Engineer: The target is a bacterial SCP2 domain-containing protein: MASITHDLIEIAYKRFVEELPALEKLRLVARLELRGRGDVQVFRVSAPGPEISKGEPEDSRIEISVPRADFNDLADADLEHWHAAFEHGVVRVGGDPGVIRLLGGVIAKHEARTKLKKGR

The starting nanobody, numbered sequentially rather than by an antibody scheme, is: EVQLVESGGGLVQTGDSLRLSCAASGSISDFVFAAWFRQAPGKQRELVARVFRFGSTDYADFAKVRFTISRDTAKQTVYLQMSSLRPEDTAVYYCAVFISNRYYWGQGTQVTVSS

Predicted complex (target, then binder):
């Protein structure tokens, strides 16, 4: 019964949690918006799990918006690729400013640690 | 656009190992994922395993222990290593890739496992 989109969201979630285990402790609910040509699909994605449902969530604290094609390409990518997509304006993040700041801090610490391990 | 050619199927005995190959006409590093499906007579086609663009893998429950999906980007080839084969694994095995929001399919290779 799972759609390809559901499977892609699930693998992306697993990859995010694999690199950032602390995310499951935050118990966040995200609104994921996948922008197609002329339409938009919206999903509620919650940790832990993930629990995924189609439709507008009323309890999301973070919003992530990505073009469908770019989401498909990034689905199992590491955090570095996701961050680059955000910096280039492909991935848009919104929602609770406190939650966004917290996530930014977690990501920044992870990236600093990853840079040191890559031998630079 | 994308053409896939499976090979490596055949008749084997219970307990044997077999490696299926899927040669792709394009760059497999560009696929969102590559996958193996199978279809036994009278049953629906089912996912066996898939490998995503950056190397993550996903397996059906029956395949988690006995089968391994892999790829060789230099040869543009996707593999399915099957071990401890059972008669229940008898099926046509199909290579598939997902790109440009659609599936592309090979024509399939028959695997028959005798008692």
């Amino acid at each position: 019964m799972a759609s390809i989109t559901h499977d892609l969201i699930e693998i992306a979630y697993k990859r995010f949690v694999e690199e950032l285990p602390a995310l499951e402790k935050l118990r966040l609910v995200a609104r994921l918006e996948l922008r197609g040509r002329g339409d938009v699909q919206v999903f509620r994605v919650s940790a832990p799990g993930p629990e995924i449902s189609k439709g507008e969530p009323e309890d999301s604290r973070i919003e992530i918006s990505v073009p469908r094609a770019d989401f498909n390409d990034l689905a199992d990518a590491d955090l570095e690729h996701w961050h680059a997509a955000f910096e280039h304006g492909v991935v848009r993040v919104g929602g609770d400013p406190g939650v966004i700041r917290l996530l930014g801090g977690v990501i920044a610490k992870h990236e600093a640690r990853t840079k040191l391990k890559k031998g630079r | 656009e994308v053409q896939l050619v499976e090979s490596g199927g055949g008749l084997v005995q219970t307990g044997d190992s077999l490696r299926l190959s899927c040669a792709a006409s394009g760059s497999i590093s560009d696929f969102v994922f590559a996958a193996w499906f199978r279809q036994a007579p009278g049953k629906q086609r089912e996912l066996v395993a898939r490998v995503f663009r950056f190397g993550s893998t996903d397996y059906a429950d029956f395949a988690k222990v006995r089968f391994t999906i892999s790829r060789d980007t230099a040869k543009q080839t996707v593999y399915l290593q099957m071990s401890s084969l059972r008669p229940e694994d008898t099926a046509v095995y199909y290579c598939a890739v997902f790109i440009s929001n659609r599936y592309y399919w090979g024509q399939g290779t028959q695997v028959t496992v005798s008692s």

Analyst: All structures and binding effects here are computed, not measured.

Engineer: The first mutant combines Val32 to Glu in the nanobody's CDR1 with Phe52 to Leu in CDR2. What happens?

Analyst: Val32 rests against the target's Asn72, and Phe52 against its Leu8, Ile11 and Asp76. Computed binding goes down sharply, and no reliable pose emerges. Leucine may cover the hydrophobic patch less well, or glutamate may be repelled by the target's aspartates. The starting design remains the reference.

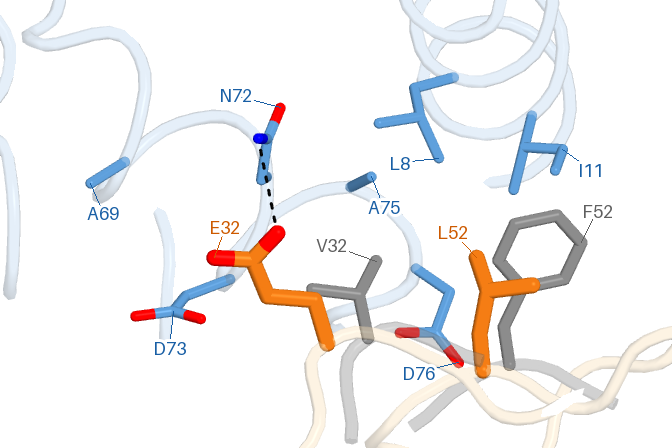
Val32 to Glu and Phe52 to Leu near the target's Leu8, Ile11, Asn72 and Asp76, with old side chains gray, new ones orange and target residues blue. In every panel, a dashed line is a polar contact in that particular model; the text goes by what most predictions agree on, which may be fewer bonds.

Engineer: What about Phe52 to Met, with Asn101 to His in CDR3?

Analyst: Phe52 covers that same patch, while Asn101 only grazes the target's Asn72. The pair is predicted to impair binding, and the placement is uncertain. Flexible methionine may substitute poorly for a flat ring, though histidine could also be responsible.

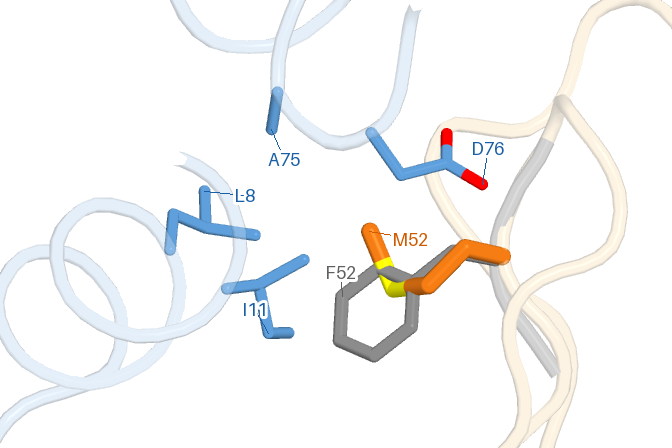
Phe52 to Met beside the target's Leu8, Ile11 and Asp76.

Engineer: And Phe33 to Tyr in CDR1, with Asn101 to Tyr?

Analyst: Phe33 lies against the target's Ile4, and Asn101 is at the edge of the interface. This is computed to be strongly unfavorable, with no dependable pose. Either a hydroxyl in a nonpolar contact or extra bulk at 101 could be the cause.

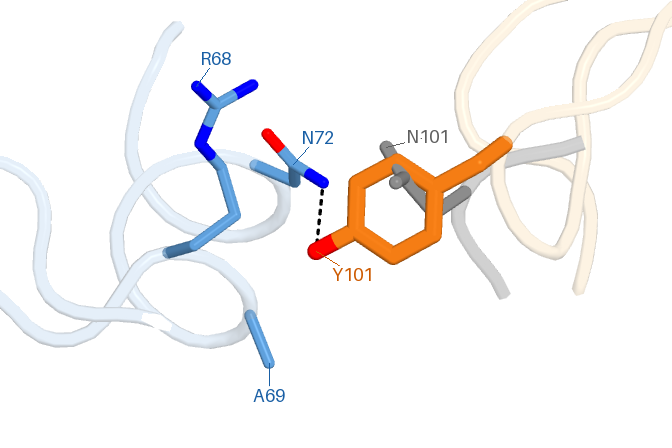
Asn101 to Tyr near the target's Arg68, Ala69 and Asn72.

Engineer: How does Arg53 to Lys in CDR2 fare with Phe98 to Tyr in CDR3?

Analyst: Arg53 forms a salt bridge with the target's Asp73 and a backbone hydrogen bond to its Asp76; Phe98 touches its Ile4. Computed binding goes up, and this mutant becomes the reference. Lysine keeps the positive charge and both interactions, and tyrosine keeps a ring against Ile4. The unchanged contacts don't explain the gain, and neither mutation can be credited alone.

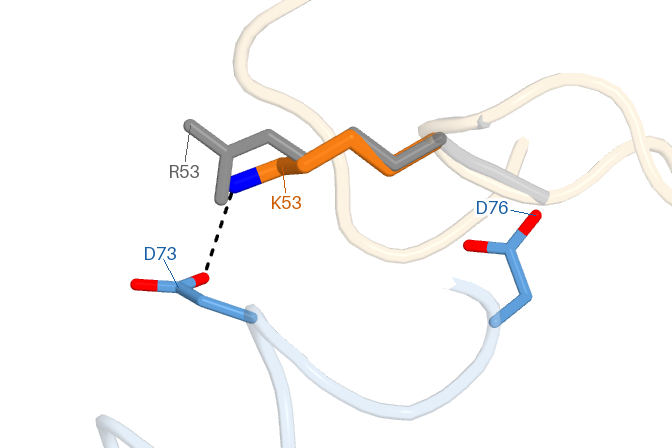
Arg53 to Lys facing the target's Asp73 and Asp76.

Engineer: With those carried forward, what does Arg50 to Asn in CDR2 do?

Analyst: Arg50 lies against the target's Asp7 and forms a salt bridge with it. The mutation is predicted to impair binding severely, leaving the pose unresolved. Short, neutral asparagine probably lacks both the reach and the charge to pair with that carboxylate.

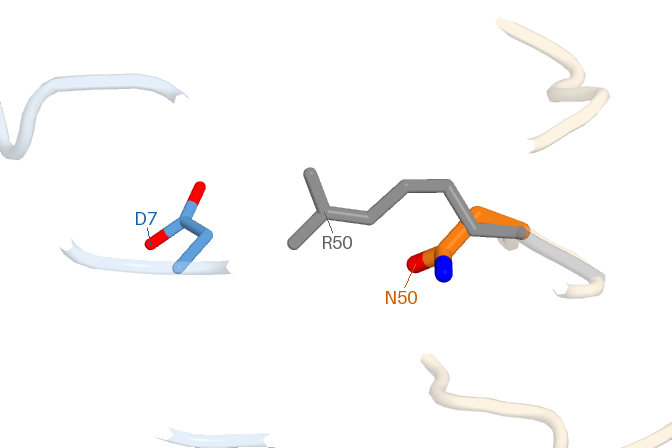
Arg50 to Asn, overlaid on the reference pose, near the target's Asp7.

Engineer: Suppose we take Gly55 to Asn in CDR2, plus Tyr98 to Met.

Analyst: Gly55 makes a backbone hydrogen bond to the target's Asp76, and Tyr98 meets its Ile4. Computed binding drops steeply, without a trustworthy pose. Losing the ring at 98 may matter, or asparagine may unsettle the loop, but the effects can't be separated.

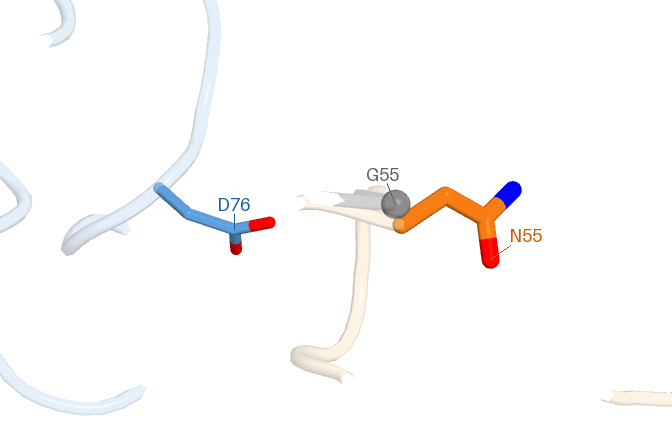
Gly55 to Asn next to the target's Asp76.

Engineer: What about Phe54 to Trp and Asp58 to Gln, both in CDR2?

Analyst: Phe54 sits against the target's Asp76, Ala77 and His81, and hydrogen-bonds to Asp76 through the backbone. Asp58 has no lasting target contact. Together the mutations are computed to be highly unfavorable, and the placement is unclear. Tryptophan may be too large, although an indirect effect from 58 is possible.

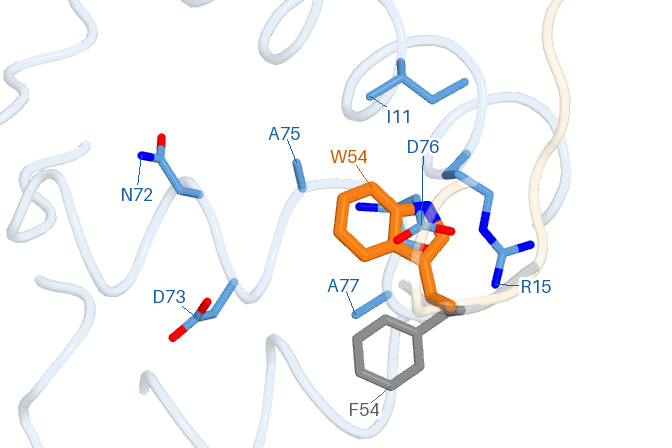
Phe54 to Trp, overlaid on the reference pose, near the target's Asp73, Asp76 and Ala77.

Engineer: And Gly55 to Pro on its own?

Analyst: Glycine's contact is that backbone bond to the target's Asp76. Computed binding goes far down, with no settled pose. Proline has no amide hydrogen to donate and restricts backbone angles, so it plausibly breaks the bond or distorts the turn.

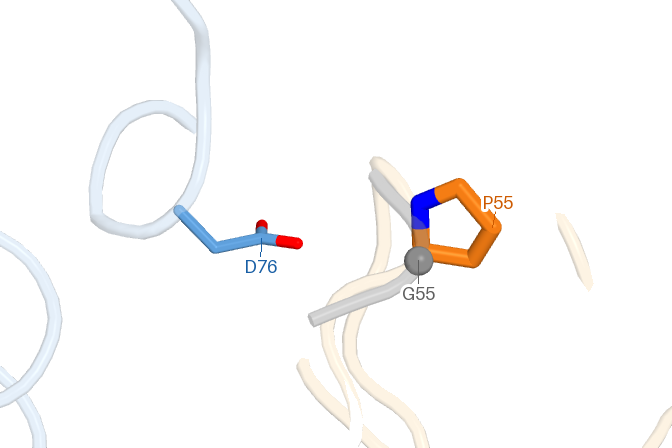
Gly55 to Pro beside the target's Asp76.

Engineer: How about Phe54 to Met?

Analyst: The ring being replaced spans the target's Asp76, Ala77 and His81. A large loss of binding is predicted, and the complex can't be modelled reliably. Methionine is hydrophobic too, which suggests that shape matters here as well.

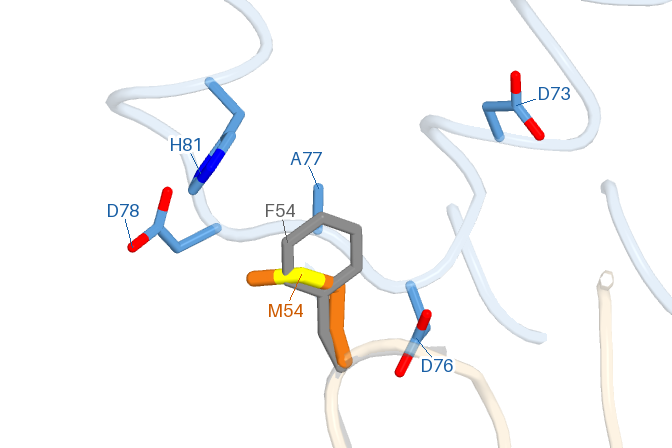
Phe54 to Met, overlaid on the reference pose, near the target's Asp76, Ala77 and His81.

Engineer: What does Val32 to Tyr do?

Analyst: Valine makes a compact contact with the target's Asn72. Tyrosine is computed to be very unfavorable and yields no convincing pose. Its ring probably needs more room than there is against that helix.

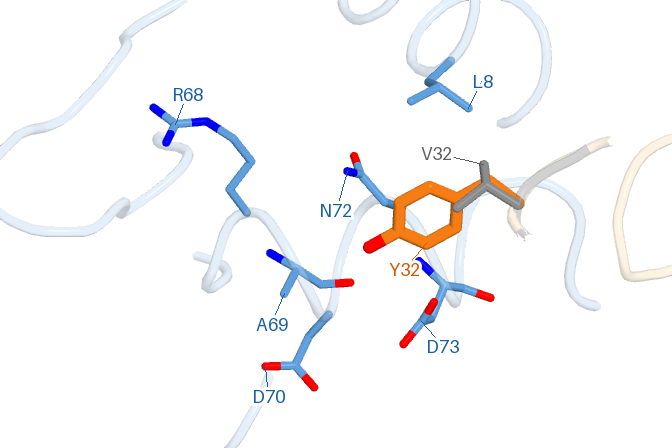
Val32 to Tyr, overlaid on the reference pose, near the target's Leu8, Ala69 and Asn72.

Engineer: And Phe54 to Lys?

Analyst: Phe54 lies on the target's Ala77 and His81, right by its acidic Asp76. Computed binding falls a long way, and the pose is uncertain. A nearby opposite charge apparently can't make up for the ring's packing.

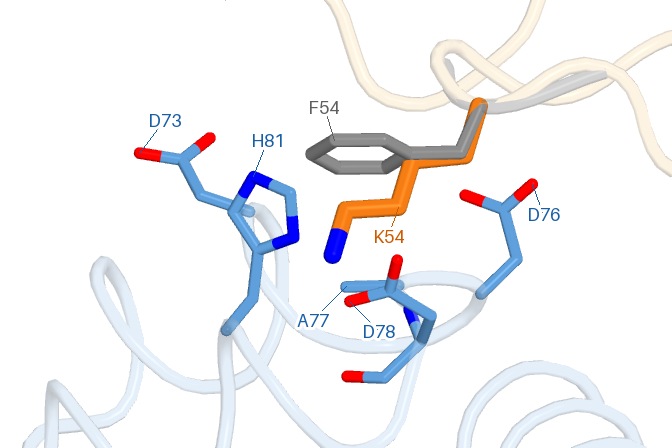
Phe54 to Lys, overlaid on the reference pose, near the target's Asp76, Asp78 and His81.

Engineer: What happens with Lys53 to Gly?

Analyst: Lys53 pairs with the target's Asp73 and has a backbone bond to its Asp76. The mutation is predicted to impair binding greatly, with no clear placement. Glycine can't form the salt bridge, and its flexibility may also loosen the loop.

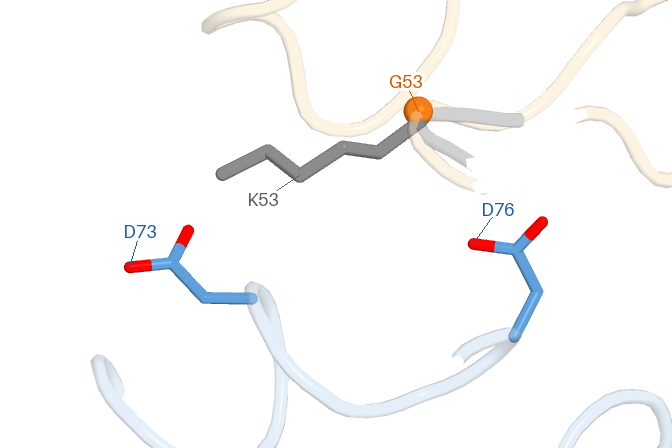
Lys53 to Gly, overlaid on the reference pose, by the target's Asp73 and Asp76.

Engineer: Take Phe54 to Tyr together with Tyr98 to Lys.

Analyst: Phe54 contacts the target's Asp76, Ala77 and His81, and Tyr98 its Ile4. Computed binding goes down heavily, and no pose is dependable. Lysine seems a poor partner for isoleucine, but the added hydroxyl at 54 may also cost something.

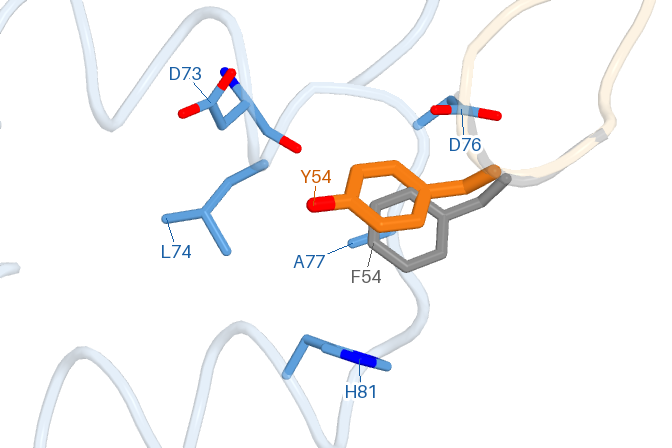
Phe54 to Tyr, overlaid on the reference pose, near the target's Asp76, Ala77 and His81.

Engineer: What about Ser56 to Asp in CDR2?

Analyst: Ser56 nestles against the target's Ile11 and Asp76, hydrogen-bonding to Asp76 through both backbone and side chain. The change is computed to be strongly unfavorable, leaving the placement in doubt. It replaces a hydrogen-bond donor with a carboxylate, which Asp76 probably repels.

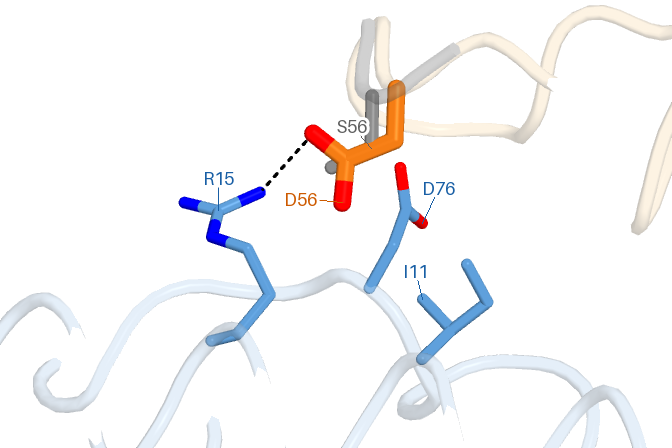
Ser56 to Asp near the target's Ile11, Arg15 and Asp76.

Engineer: And Tyr103 to Phe in CDR3?

Analyst: Tyr103 leans on the target's Ile4. The mutation is predicted to improve binding and joins the reference. Phenylalanine keeps that contact, and the nanobody's Phe33 regains the hold on Ile4 it had in the starting design. Removing the hydroxyl may let the rings close more snugly around this nonpolar side chain.

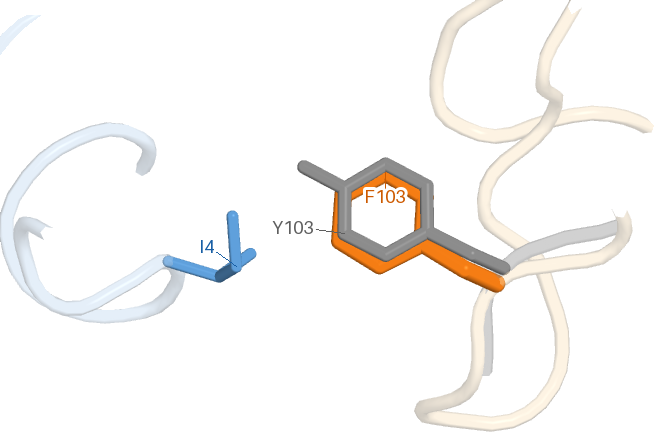
Tyr103 to Phe against the target's Ile4.

Engineer: How does Asn101 to Glu fare?

Analyst: In the current reference, Asn101 hydrogen-bonds to the target's Asn72. Computed binding goes up, so this mutation is kept too. Glutamate instead lies along the target's Arg68 and forms a salt bridge with it, while the nanobody's Val32 picks up the target's Leu8. The longer, negative side chain probably helps by reaching a positive partner on a largely acidic surface.

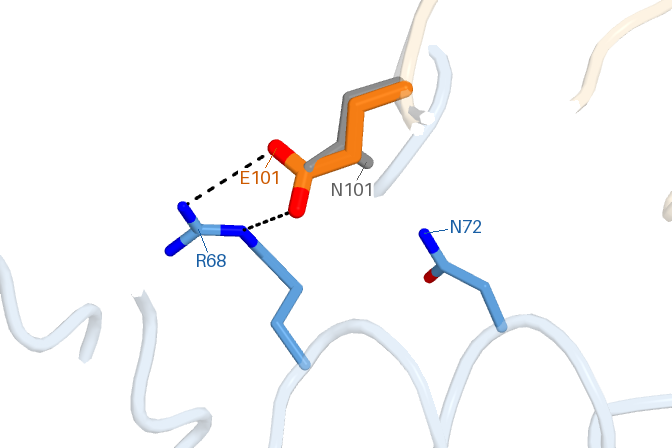
Asn101 to Glu near the target's Arg68 and Asn72.

Engineer: What about Val32 to Ile with Gly55 to Arg?

Analyst: Val32 now touches the target's Leu8 and Asn72, and Gly55 has its backbone bond to Asp76. Computed binding is about level, so the reference stands. Isoleucine keeps both contacts and adds the target's Asp73. Arginine keeps the backbone bond and forms a salt bridge with the target's Glu18, but presses against its like-charged Arg15. Meanwhile, the nanobody's Lys53 loses its backbone bond to Asp76, and Ser56 stops packing there. Gains and losses may cancel, and glycine is evidently not essential at 55.

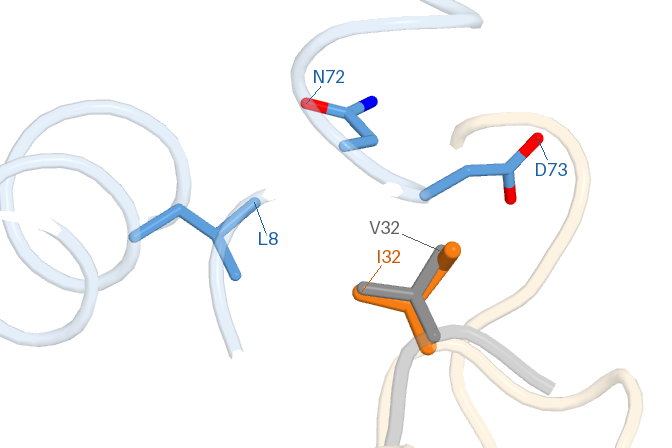
Val32 to Ile beside the target's Leu8, Asn72 and Asp73.

Engineer: And Arg50 to Tyr?

Analyst: Arg50 supplies the salt bridge to the target's Asp7. Tyrosine is predicted to impair binding badly. It hydrogen-bonds to Asp7, but the nanobody's Val32 loses the target's Leu8, and Lys53 loses its bonds to both Asp73 and Asp76. As with asparagine, a neutral residue seems unable to replace the charge pair, and the disruption spreads across the interface.

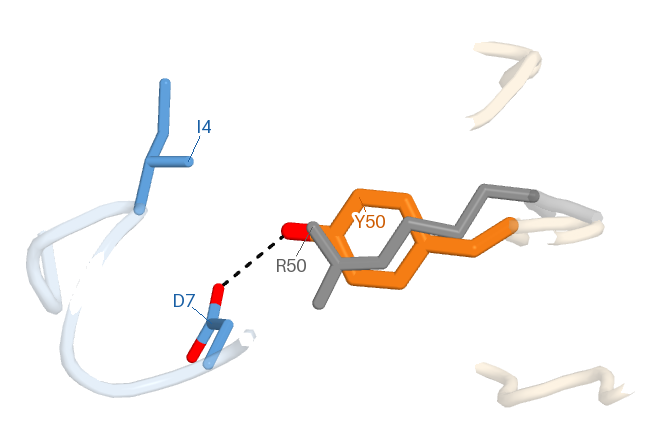
Arg50 to Tyr near the target's Ile4 and Asp7.

Engineer: Which design comes out best overall?

Analyst: The one carrying Arg53 to Lys, Phe98 to Tyr, Asn101 to Glu and Tyr103 to Phe. Its predicted binding is far better than the start's, and its interface is modelled with confidence. Its sequence is: EVQLVESGGGLVQTGDSLRLSCAASGSISDFVFAAWFRQAPGKQRELVARVFKFGSTDYADFAKVRFTISRDTAKQTVYLQMSSLRPEDTAVYYCAVYISERFYWGQGTQVTVSS

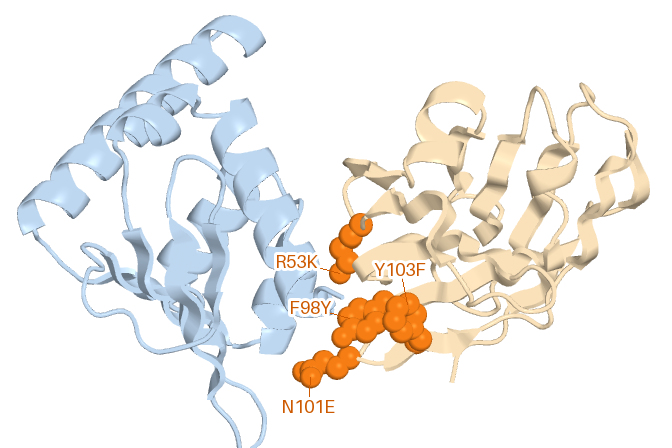
The final complex, with the target pale blue, the nanobody pale orange and side chains that differ from the start as orange spheres.

Engineer: So what does this target want from a binder?

Analyst: The predictions favor matched charges around closely fitted hydrophobic contacts. The nanobody's Arg50 and Lys53 pair with the target's Asp7 and Asp73, and Glu101 with its Arg68. CDR2 grips the target's Asp76 through backbone bonds from positions 53 to 56 and the hydroxyl of Ser56.

For packing, they favor phenylalanine at 52 against the target's Leu8 and Ile11, and at 54 against its Ala77 and His81. The nanobody's Phe33, Tyr98 and Phe103 surround the target's Ile4, while a compact, branched residue at 32 meets its Leu8 and Asn72.

They disfavor losing the positive charge at 50 or 53, tyrosine at 32, methionine or lysine at 54, proline at 55 and aspartate at 56. Keeping the rings at 52 and 98 also looks prudent, though that evidence comes only from paired mutations.